# Substitutions in a minibinder against Nicolin-1

The target was isoform 2 of Nicolin-1, from Gnathostomata.

Target sequence: MSRVLVPCHVKGSVALQVGDVRTSQGRPGVLVIDVTFPSVAPFELQEITFKNYYTAFLSIRVRQYTSAHTPAKWVTCLRDYCLMPDPHSEEGAQEYVSLFKHQMLCDMARISELRLILRQPSPLWLSFTVEELQIYQQGPKSPSVTFPKWLSHPVPCEQPALLREVSPHPR

Starting minibinder, 72 residues: GDLKIVILKIEKYIATDKNGKEYLLHLIKVAIPDDNDPQLALQFPEEDGGYAQFISDKEYEYIKKNFKLRKL

Computed backbone of the complex, before any changes:
């Protein structure tokens, strides 16, 4: 299956914090990265690729053009997708990731904006983000090759590190 | 972007663990402007020194399963 890169603008990340961070050792556990598509006609998203950098969970919201020519509200298309099975260990921390339309929770047509919500509950890492983000739409069709469905199965997380001990401490 | 969070609600609880130990717990709902999915943050203020951790709905369900919560 061919794919075509969609030009996009990846905005700078925004850290979300609650409470007085001056009295804690913590880092913001959530970053938000918005992606826009200036000068691109509405398209149907087929694939998102990136290199992870210590992000444990990824959620994605989309905004889509409606018949009224304005983007609708944000709709969640991916919720807490696990990138690091144990946020306190490096497994998954620096992997290349592909996410496909069939893994999404909503229709991916007529995309106007994406919002990536990155979460890292572990305080062990100095920073986290995603790098080399690329967005693809369907390319010209070629004679198809049928792929088994199991080749695209996502890897679930069983337990978040935040709740590992069922205790608010020791930290 | 120039995103700013908005605190929508702070709910305060006494959380009792399986050993009977009690903790003060704050559940904080925050919003990103123009986003219709609010985020949850959880804080144990006496233990965490004011630090709040963003959590998923599944992590919150796990807390409800492992603590008895009494709303203040």
């Amino acid at each position: 299956m061919s794919r075509v890169l969609v030009p996009c603008h990846v905005k700078g990340s925004v850290a979300l914090q609650v409470g007085d961070v001056r009295t804690s050792q913590g880092r913001p556990g959530v970053l938000v990265i918005d992606v826009t598509f200036p000068s691109v006609a509405p398209f149907e998203l087929q694939e998102i690729t990136f290199k992870n950098y210590y992000t444990a969970f990824l959620s994605i919201r989309v905004r889509q053009y409606t018949s009224a020519h304005t983007p609708a509200k944000w709709v969640t298309c991916l919720r807490d997708y696990c990138l690091m099975p144990d946020p306190h260990s490096e497994e998954g921390a620096q992997e290349y990731v592909s996410l496909f339309k069939h893994q999404m929770l909503c229709d991916m047509a007529r995309i106007s904006e994406l919002r990536l919500i990155l979460r890292q509950p572990s305080p062990l890492w100095l920073s986290f983000t995603v790098e080399e983000l690329q967005i693809y739409q369907q390319g010209p069709k070629s004679p198809s090759v049928t792929f088994p469905k199991w080749l695209s199965h996502p890897v679930p997380c069983e337990q978040p590190a935040l709740l590992r001990e069922v205790s608010p401490h020791p930290r | 972007g120039d995103l700013k969070i908005v605190i929508l609600k702070i709910e305060k609880y006494i959380a009792t663990d399986k050993n009977g130990k009690e903790y003060l717990l704050h559940l904080i709902k925050v919003a990103i402007p123009d986003d219709n999915d609010p985020q949850l943050a959880l804080q144990f203020p006496e233990e965490d020194g004011g630090y709040a951790q963003f959590i998923s709905d599944k992590e919150y369900e796990y807390i409800k399963k492992n603590f008895k919560l009494r709303k203040l």

All structures and outcomes here were computed, and none was checked by experiment.

## Asp37→Gln, Gln39→Met and Ala52→Ser

The first mutant combined Asp37→Gln, Gln39→Met and Ala52→Ser, and the set was predicted to be beneficial. The starting design could not be placed reliably on the target, so there were no earlier contacts to compare.

In the mutant, loop residue Gln37 lay against target Arg61, hydrogen-bonded to it through its own backbone, and also bonded to the backbone of target Trp74. Met39, on the third strand, brought a flexible nonpolar side chain against target Leu16, while loop residue Ser52 only grazed target Val18. Gln37 and Met39 looked the likelier contributors, though neither was tested alone. This mutant became the reference, the design to build on and compare against.

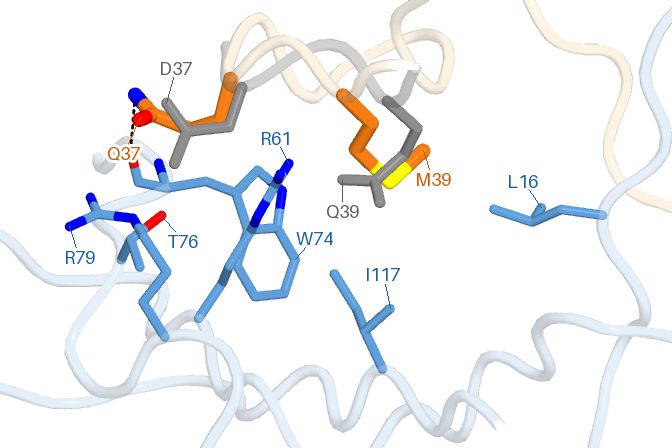
Asp37→Gln and Gln39→Met, with old side chains in gray, new ones in orange, and target residues including Leu16, Arg61 and Trp74 in blue. In every panel, a dashed line is a polar contact in that particular model; the text goes by what most predictions agree on, which may be fewer bonds.

## Ile5→Leu, Glu46→Asn and Gln53→Tyr

Together, Ile5→Leu, Glu46→Asn and Gln53→Tyr were favored by the calculation. On the binder's first strand, Ile5 had touched target Val18, whereas Leu5 rested against target Leu16 and Gln17 and formed a backbone-to-backbone hydrogen bond with the latter. Loop position 46 made no lasting contact in either form, and Tyr53 gave up the bond from Gln53 to the backbone of target Pro121.

Elsewhere, binder Tyr51 gained contact with target Arg27, and binder Leu3 left target Val14 and Val32. The new backbone pairing may have helped outweigh the losses. All three substitutions were carried into the reference.

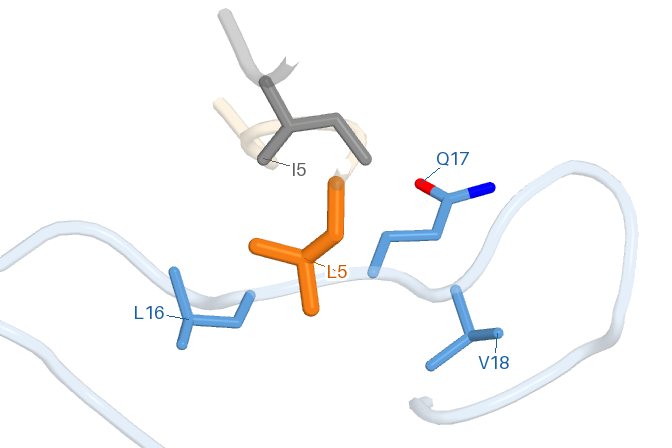
Ile5→Leu beside target Leu16, Gln17 and Val18.

## Phe54→Asp

Phe54→Asp was predicted to be strongly deleterious. From its loop, Phe54 had covered a hydrophobic patch formed by target Leu16, Val18 and Val30. The binder shifted in the mutant, and Asp54 instead formed a hydrogen bond with target Ser59 and salt bridges with target Arg61 and Arg79. Binder Leu3 and Leu5 lost their backbone bonds to target Gln17.

A small carboxylate is a poor cover for nonpolar side chains, and the new salt bridges apparently could not compensate. The reference kept Phe54.

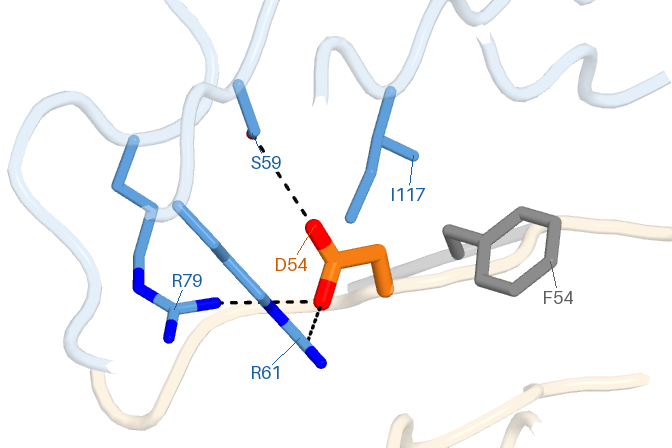
Phe54→Asp with target Ser59, Arg61, Arg79 and Ile117, the old binder laid onto the new pose.

## Pro38→Leu

The loop substitution Pro38→Leu was heavily disfavored by the calculation. Pro38 had only brushed target Arg61, and Leu38 found no consistent partner. Binder Leu3 traded its contact with target Leu16 and its backbone bonds to target Ala15 and Gln17 for contacts with target Val14 and Val32. Binder Gln37 gained a hydrogen bond to target Arg61.

These exchanges did not clearly explain the result. Proline restricts the backbone, so Pro38 may have held its loop in a useful shape. It stayed in the reference.

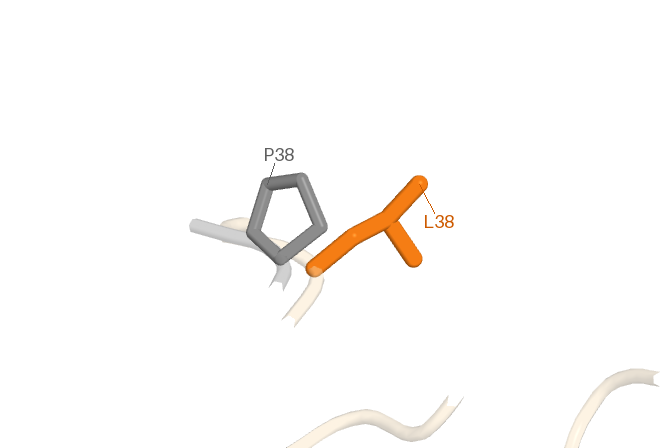
Pro38→Leu, with no target residue near enough to be drawn.

## Ile32→Val, Gln43→Trp and Tyr51→Lys

The combination of Ile32→Val, Gln43→Trp and Tyr51→Lys was predicted to be very harmful, and it left the binder without a reliable placement. Ile32, on the second strand, had sat against target Leu16 and Arg115. Loop residue Tyr51 had lain along target Arg22, Thr23 and Arg27, while Gln43, on the third strand, had no regular partner.

Valine may have been too short to fill the space, and lysine probably brought an unwelcome positive charge toward the arginines. The effects could not be separated, and the mutant was dropped.

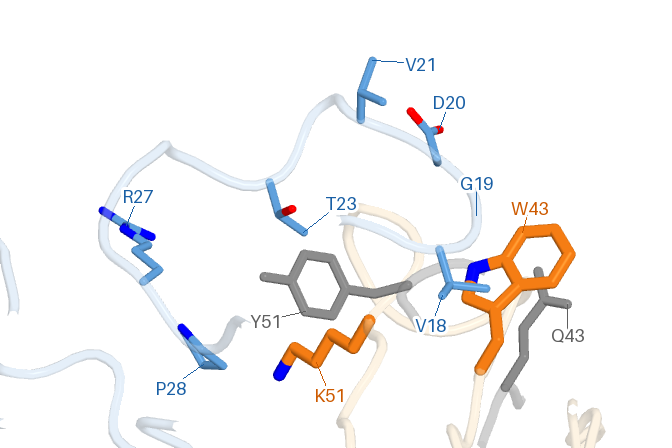
Tyr51→Lys and Gln43→Trp, with target residues including Val18, Thr23, Arg27 and Pro28.

## Asp48→Glu, Ile55→Lys and Ser56→Thr

Three loop substitutions, Asp48→Glu, Ile55→Lys and Ser56→Thr, were strongly disfavored as a group. Ile55 had contacted target Leu162, but in the repositioned mutant Lys55 met target Pro121. Thr56 settled against target Asp80, which Ser56 had only skimmed, and Glu48 lost the faint contact of Asp48 with target Arg27. Binder Leu3 also lost its contacts with target Ala15, Leu16 and Gln17.

Putting a charged residue in place of a leucine's hydrophobic partner was one plausible cause, though it was not isolated. The reference was unchanged.

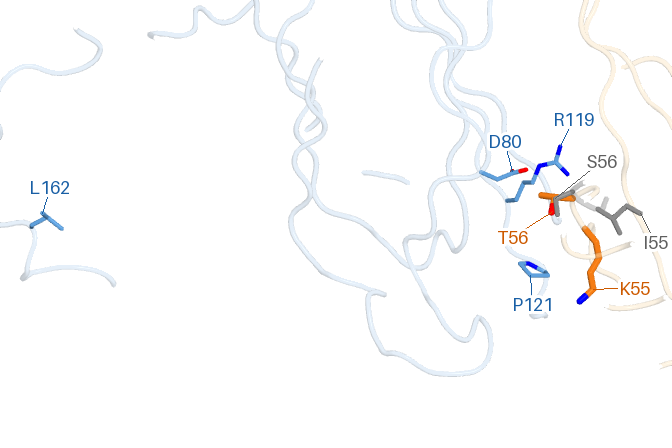
Ile55→Lys and Ser56→Thr near target Asp80, Arg119, Pro121 and Leu162.

## Leu3→Arg, Asp34→Ser and Phe54→Tyr

This mutant carried Leu3→Arg, Asp34→Ser and Phe54→Tyr, a set predicted to be highly deleterious. No dependable complex emerged. All three loop positions had been engaged: Leu3 with target Leu16 and the backbone on either side of it, Asp34 in a salt bridge with target Arg115, and Phe54 on the hydrophobic patch.

Adding an arginine while removing an aspartate made the binder more positive, which probably suited this arginine-rich surface poorly. The share due to the tyrosine hydroxyl was unknown. None of the three was kept.

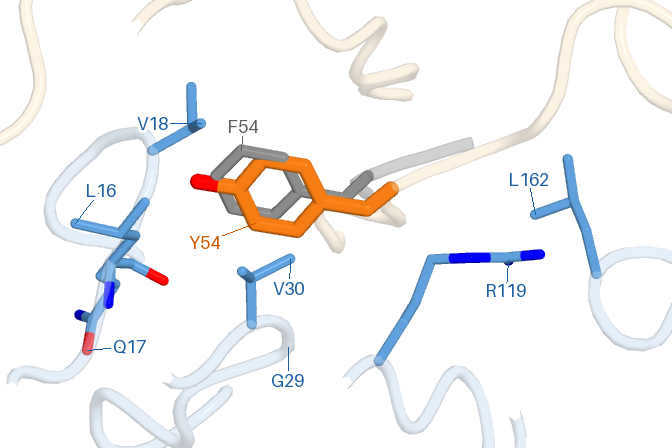
Phe54→Tyr among target residues including Leu16, Val18, Val30 and Arg119.

## Leu3→Glu, Asp48→Asn and Ser56→Val

With Leu3→Glu, Asp48→Asn and Ser56→Val, the design was sharply disfavored and could no longer be positioned with confidence. Asp48 had made only marginal contact with target Arg27, as had Ser56 with target Asp80 and Arg119, so Leu3 was the most involved of the three.

Mutants with either charge at position 3 had now fared badly. That suggested a need for a nonpolar side chain near target Leu16, although both carried other changes. The reference stood.

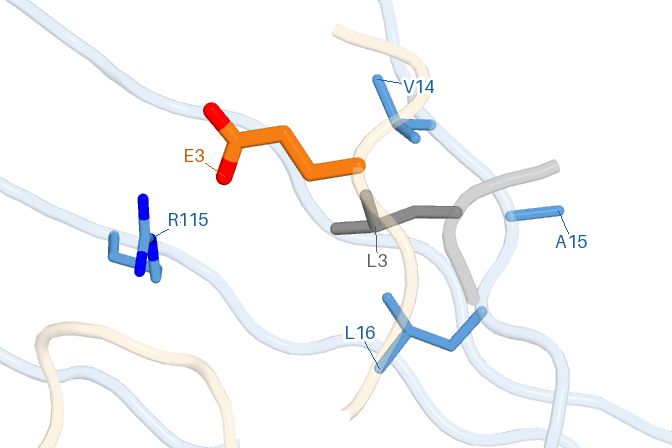
Leu3→Glu laid onto the earlier design's pose, with target Val14, Ala15, Leu16 and Arg115.

## Asp35→Asn, Glu59→Gly and Tyr62→Phe

Asp35→Asn, Glu59→Gly and Tyr62→Phe were jointly predicted to be very harmful, and the binder's position became uncertain. Loop residue Asp35 had rested against target Arg61 and Trp74 and formed salt bridges with target Arg61 and Arg115. On the binder's helix, Glu59 had paired with target Arg119 and touched target Pro160 and Leu162, while Tyr62 met target Leu163.

Asparagine keeps roughly the shape of aspartate without its charge, and glycine both removes a side chain and tends to weaken a helix. Loss of the salt bridges was therefore a likely explanation. The mutant was set aside.

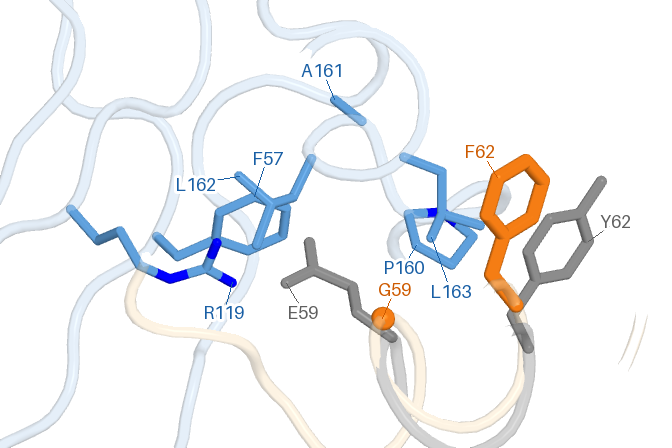
Tyr62→Phe and Glu59→Gly laid onto the earlier design's pose, near target Arg119, Pro160, Leu162 and Leu163.

## Leu42→Tyr

On the third strand, Leu42→Tyr was disfavored by a wide margin. Neither residue held a persistent contact with the target, yet the binder moved. Its Met39 lost target Leu16, while its Leu3, Asp34 and Ser56 gained contacts with target Val14, Trp74 and Asp80, respectively.

Direct contacts did not explain the outcome, although the larger ring may have disturbed the binder's own packing. Leu42 was retained.

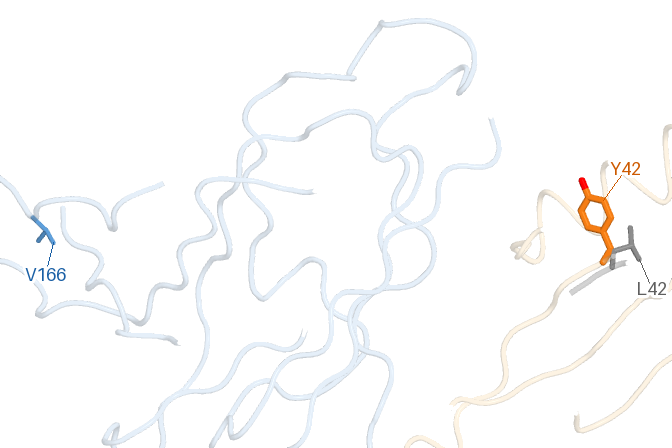
Leu42→Tyr with target Val166.

## Asp35→Glu, Gln37→Leu and Phe44→Glu

The set Asp35→Glu, Gln37→Leu and Phe44→Glu was predicted to be severely deleterious and gave no trustworthy placement. Glu35 kept the charge that had paired with target Arg61 and Arg115, but its extra length may have spoiled the geometry. Leu37 put a branched hydrocarbon where a polar side chain had lain along target Arg61. Phe44 had scarcely reached target Val166, so any cost there may have arisen within the binder. No single cause could be assigned, and the reference remained as before.

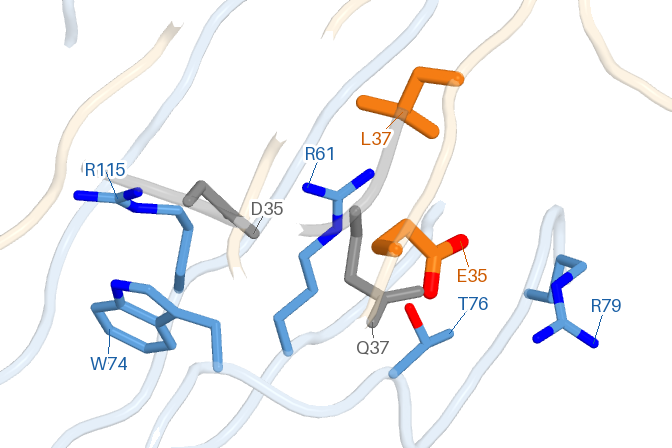
Asp35→Glu and Gln37→Leu laid onto the earlier design's pose, near target Arg61, Trp74 and Arg115.

## Tyr53→Phe, Glu59→Gln and Ile63→Arg

A mutant with Tyr53→Phe, Glu59→Gln and Ile63→Arg was strongly disfavored by the calculation, which found no convincing arrangement of the two chains. Neither Tyr53 nor helix residue Ile63 had been in regular contact with the target, whereas Glu59 had formed the salt bridge with target Arg119.

Glutamine removed that charge while preserving size, and Arg63 added a positive charge one helical turn away. Poorer charge matching was a reasonable inference. These substitutions were discarded.

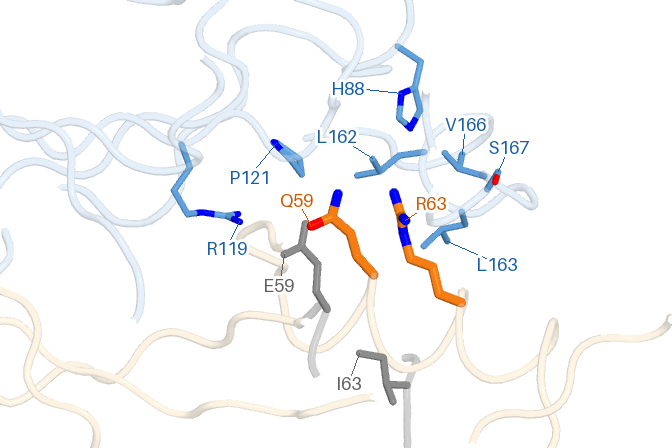
Glu59→Gln and Ile63→Arg, with target residues including Arg119, Leu162 and Leu163.

## Asp35→Trp

By itself, Asp35→Trp was predicted to be very harmful. The binder lost its defined position when a bulky, neutral ring replaced the small acid beside target Arg61, Trp74 and Arg115.

This mutant isolated position 35 as sensitive. Together with the asparagine and glutamate mutants, it suggested that the site needed both a negative charge and a short side chain. The reference kept Asp35.

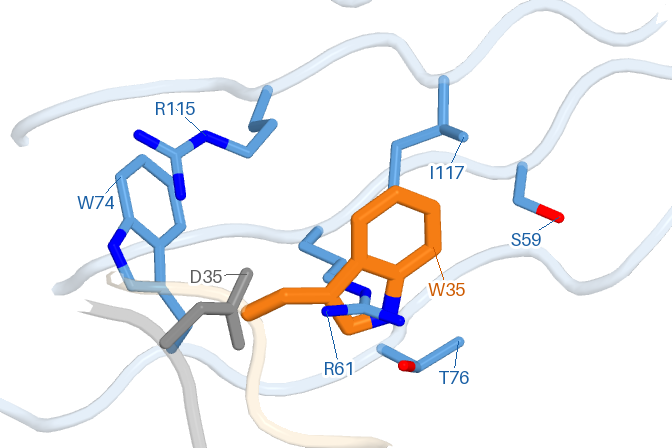
Asp35→Trp laid onto the earlier design's pose, among target residues including Arg61, Trp74 and Arg115.

## Pro33→Thr

The loop substitution Pro33→Thr was predicted to be highly beneficial. Neither residue made a sustained contact with the target. Binder Leu3, however, left target Leu16 and its backbone bonds to target Ala15 and Gln17, and settled against target Val14, Val32 and Arg115.

Much the same exchange had accompanied the disfavored Pro38→Leu, so it could hardly explain the gain alone. Removing proline may have let the loop carrying Asp34 and Asp35 fit the target more comfortably. This mutant became the reference.

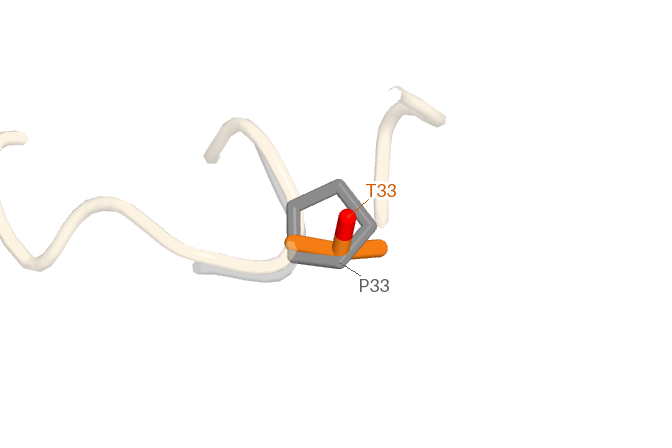
Pro33→Thr, with no target residue near enough to be drawn.

## Ile32→Pro, Gln37→Trp and Glu59→Thr

In combination, Ile32→Pro, Gln37→Trp and Glu59→Thr were heavily disfavored, and no reliable complex was obtained. Each had a plausible cost. Proline lacks a backbone amide hydrogen and may have distorted the strand where Ile32 met target Leu16 and Arg115. Tryptophan replaced the slender amide that lay along target Arg61 and bonded to the backbone of target Trp74. Threonine could not form the salt bridge with target Arg119. None was carried forward.

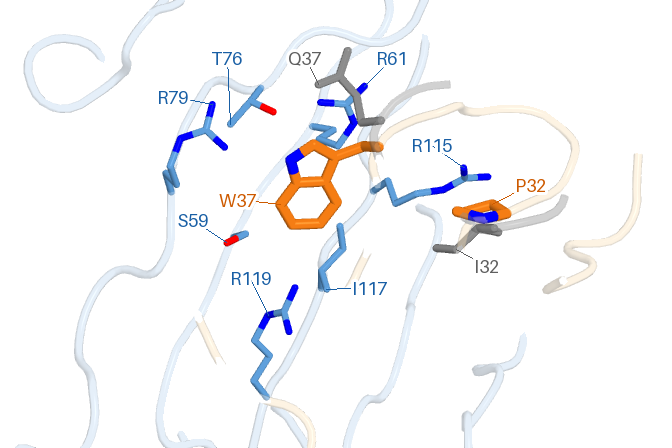
Gln37→Trp and Ile32→Pro, with target residues including Arg61, Arg115 and Ile117.

## Ile7→Gln

Ile7→Gln, on the first strand, was predicted to be strongly deleterious. Ile7 had made only light contact with target Val18, and Gln7 made none that lasted. Binder Ala41 gained contact with target Val18, but binder Tyr51 and Ser52 lost their hydrogen bonds to target Pro28 and Gln17, respectively.

Isoleucine suits a strand and may have supported the binder's structure around these contacts. It remained in the reference.

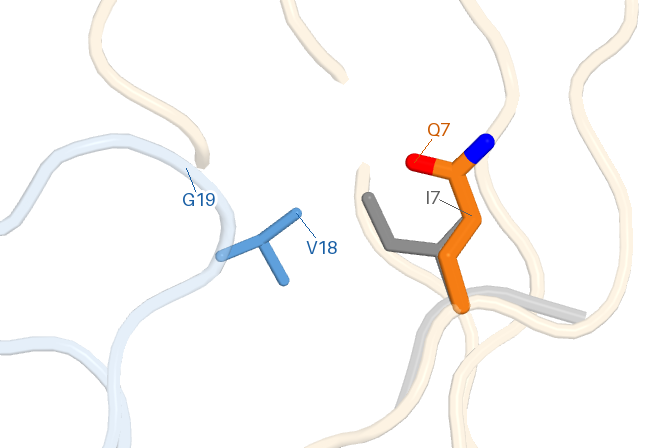
Ile7→Gln beside target Val18 and Gly19.

## Tyr51→Phe, Ser52→Ala and Phe54→Tyr

Tyr51→Phe, Ser52→Ala and Phe54→Tyr were together predicted to be harmful, though less so than the other rejected mutants. Phe51 still lay against target Arg27 and also reached target Ser24, but without a hydroxyl it lost the bond to the backbone of target Pro28. Ala52 stayed on target Val18 but lost its backbone bond to target Gln17. Tyr54 preserved the contacts of Phe54 with target Val18, Gly29, Val30 and Arg119.

The missing hydrogen bonds were thus the likelier cause, and the mutant was not adopted.

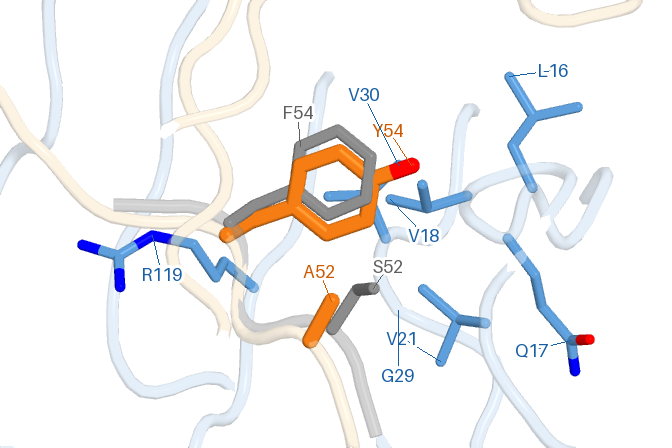
Phe54→Tyr and Ser52→Ala, with target residues including Gln17, Val18, Val30 and Arg119.

## The final design

The best design was the reference obtained with Pro33→Thr, and its predicted interface was confident and far better than that of the start. It carried Ile5→Leu, Pro33→Thr, Asp37→Gln, Gln39→Met, Glu46→Asn, Ala52→Ser and Gln53→Tyr.

Final sequence: GDLKLVILKIEKYIATDKNGKEYLLHLIKVAITDDNQPMLALQFPNEDGGYSYFISDKEYEYIKKNFKLRKL

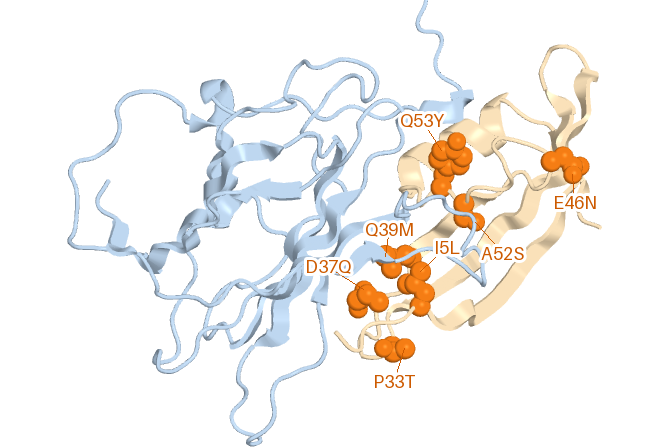
The whole final complex, with the target in pale blue, the binder in pale orange and side chains that differ from the start as orange spheres.

## What this target wanted from a binder

The predictions favored nonpolar side chains over the target's hydrophobic strand surface. In the final design, binder Leu3 covered target Val14 and Val32, binder Leu5 and Ile32 met target Leu16, and binder Met39 met target Ile117. Binder Ile28, Val30 and Phe54 gathered around target Val18. At a second patch, binder Tyr53 touched target Leu162, and binder Tyr62 and Ile63 lay against target Leu163.

They also favored acids facing the target's arginines: binder Asp34 with Arg115, a short Asp35 with Arg61 and Arg115, and Glu59 with Arg119. Polar Gln37, Tyr51 and Ser52 on the binder added hydrogen bonds through side chain or backbone. Behind the interface, threonine was preferred at binder position 33, proline at 38, and aliphatic residues at 7 and 42.

The predictions argued against charge at binder position 54 and bulk at 35. Less directly, because the evidence came from combined substitutions, they argued against charge at position 3, removing the interface acids, and placing basic residues near the target's arginines.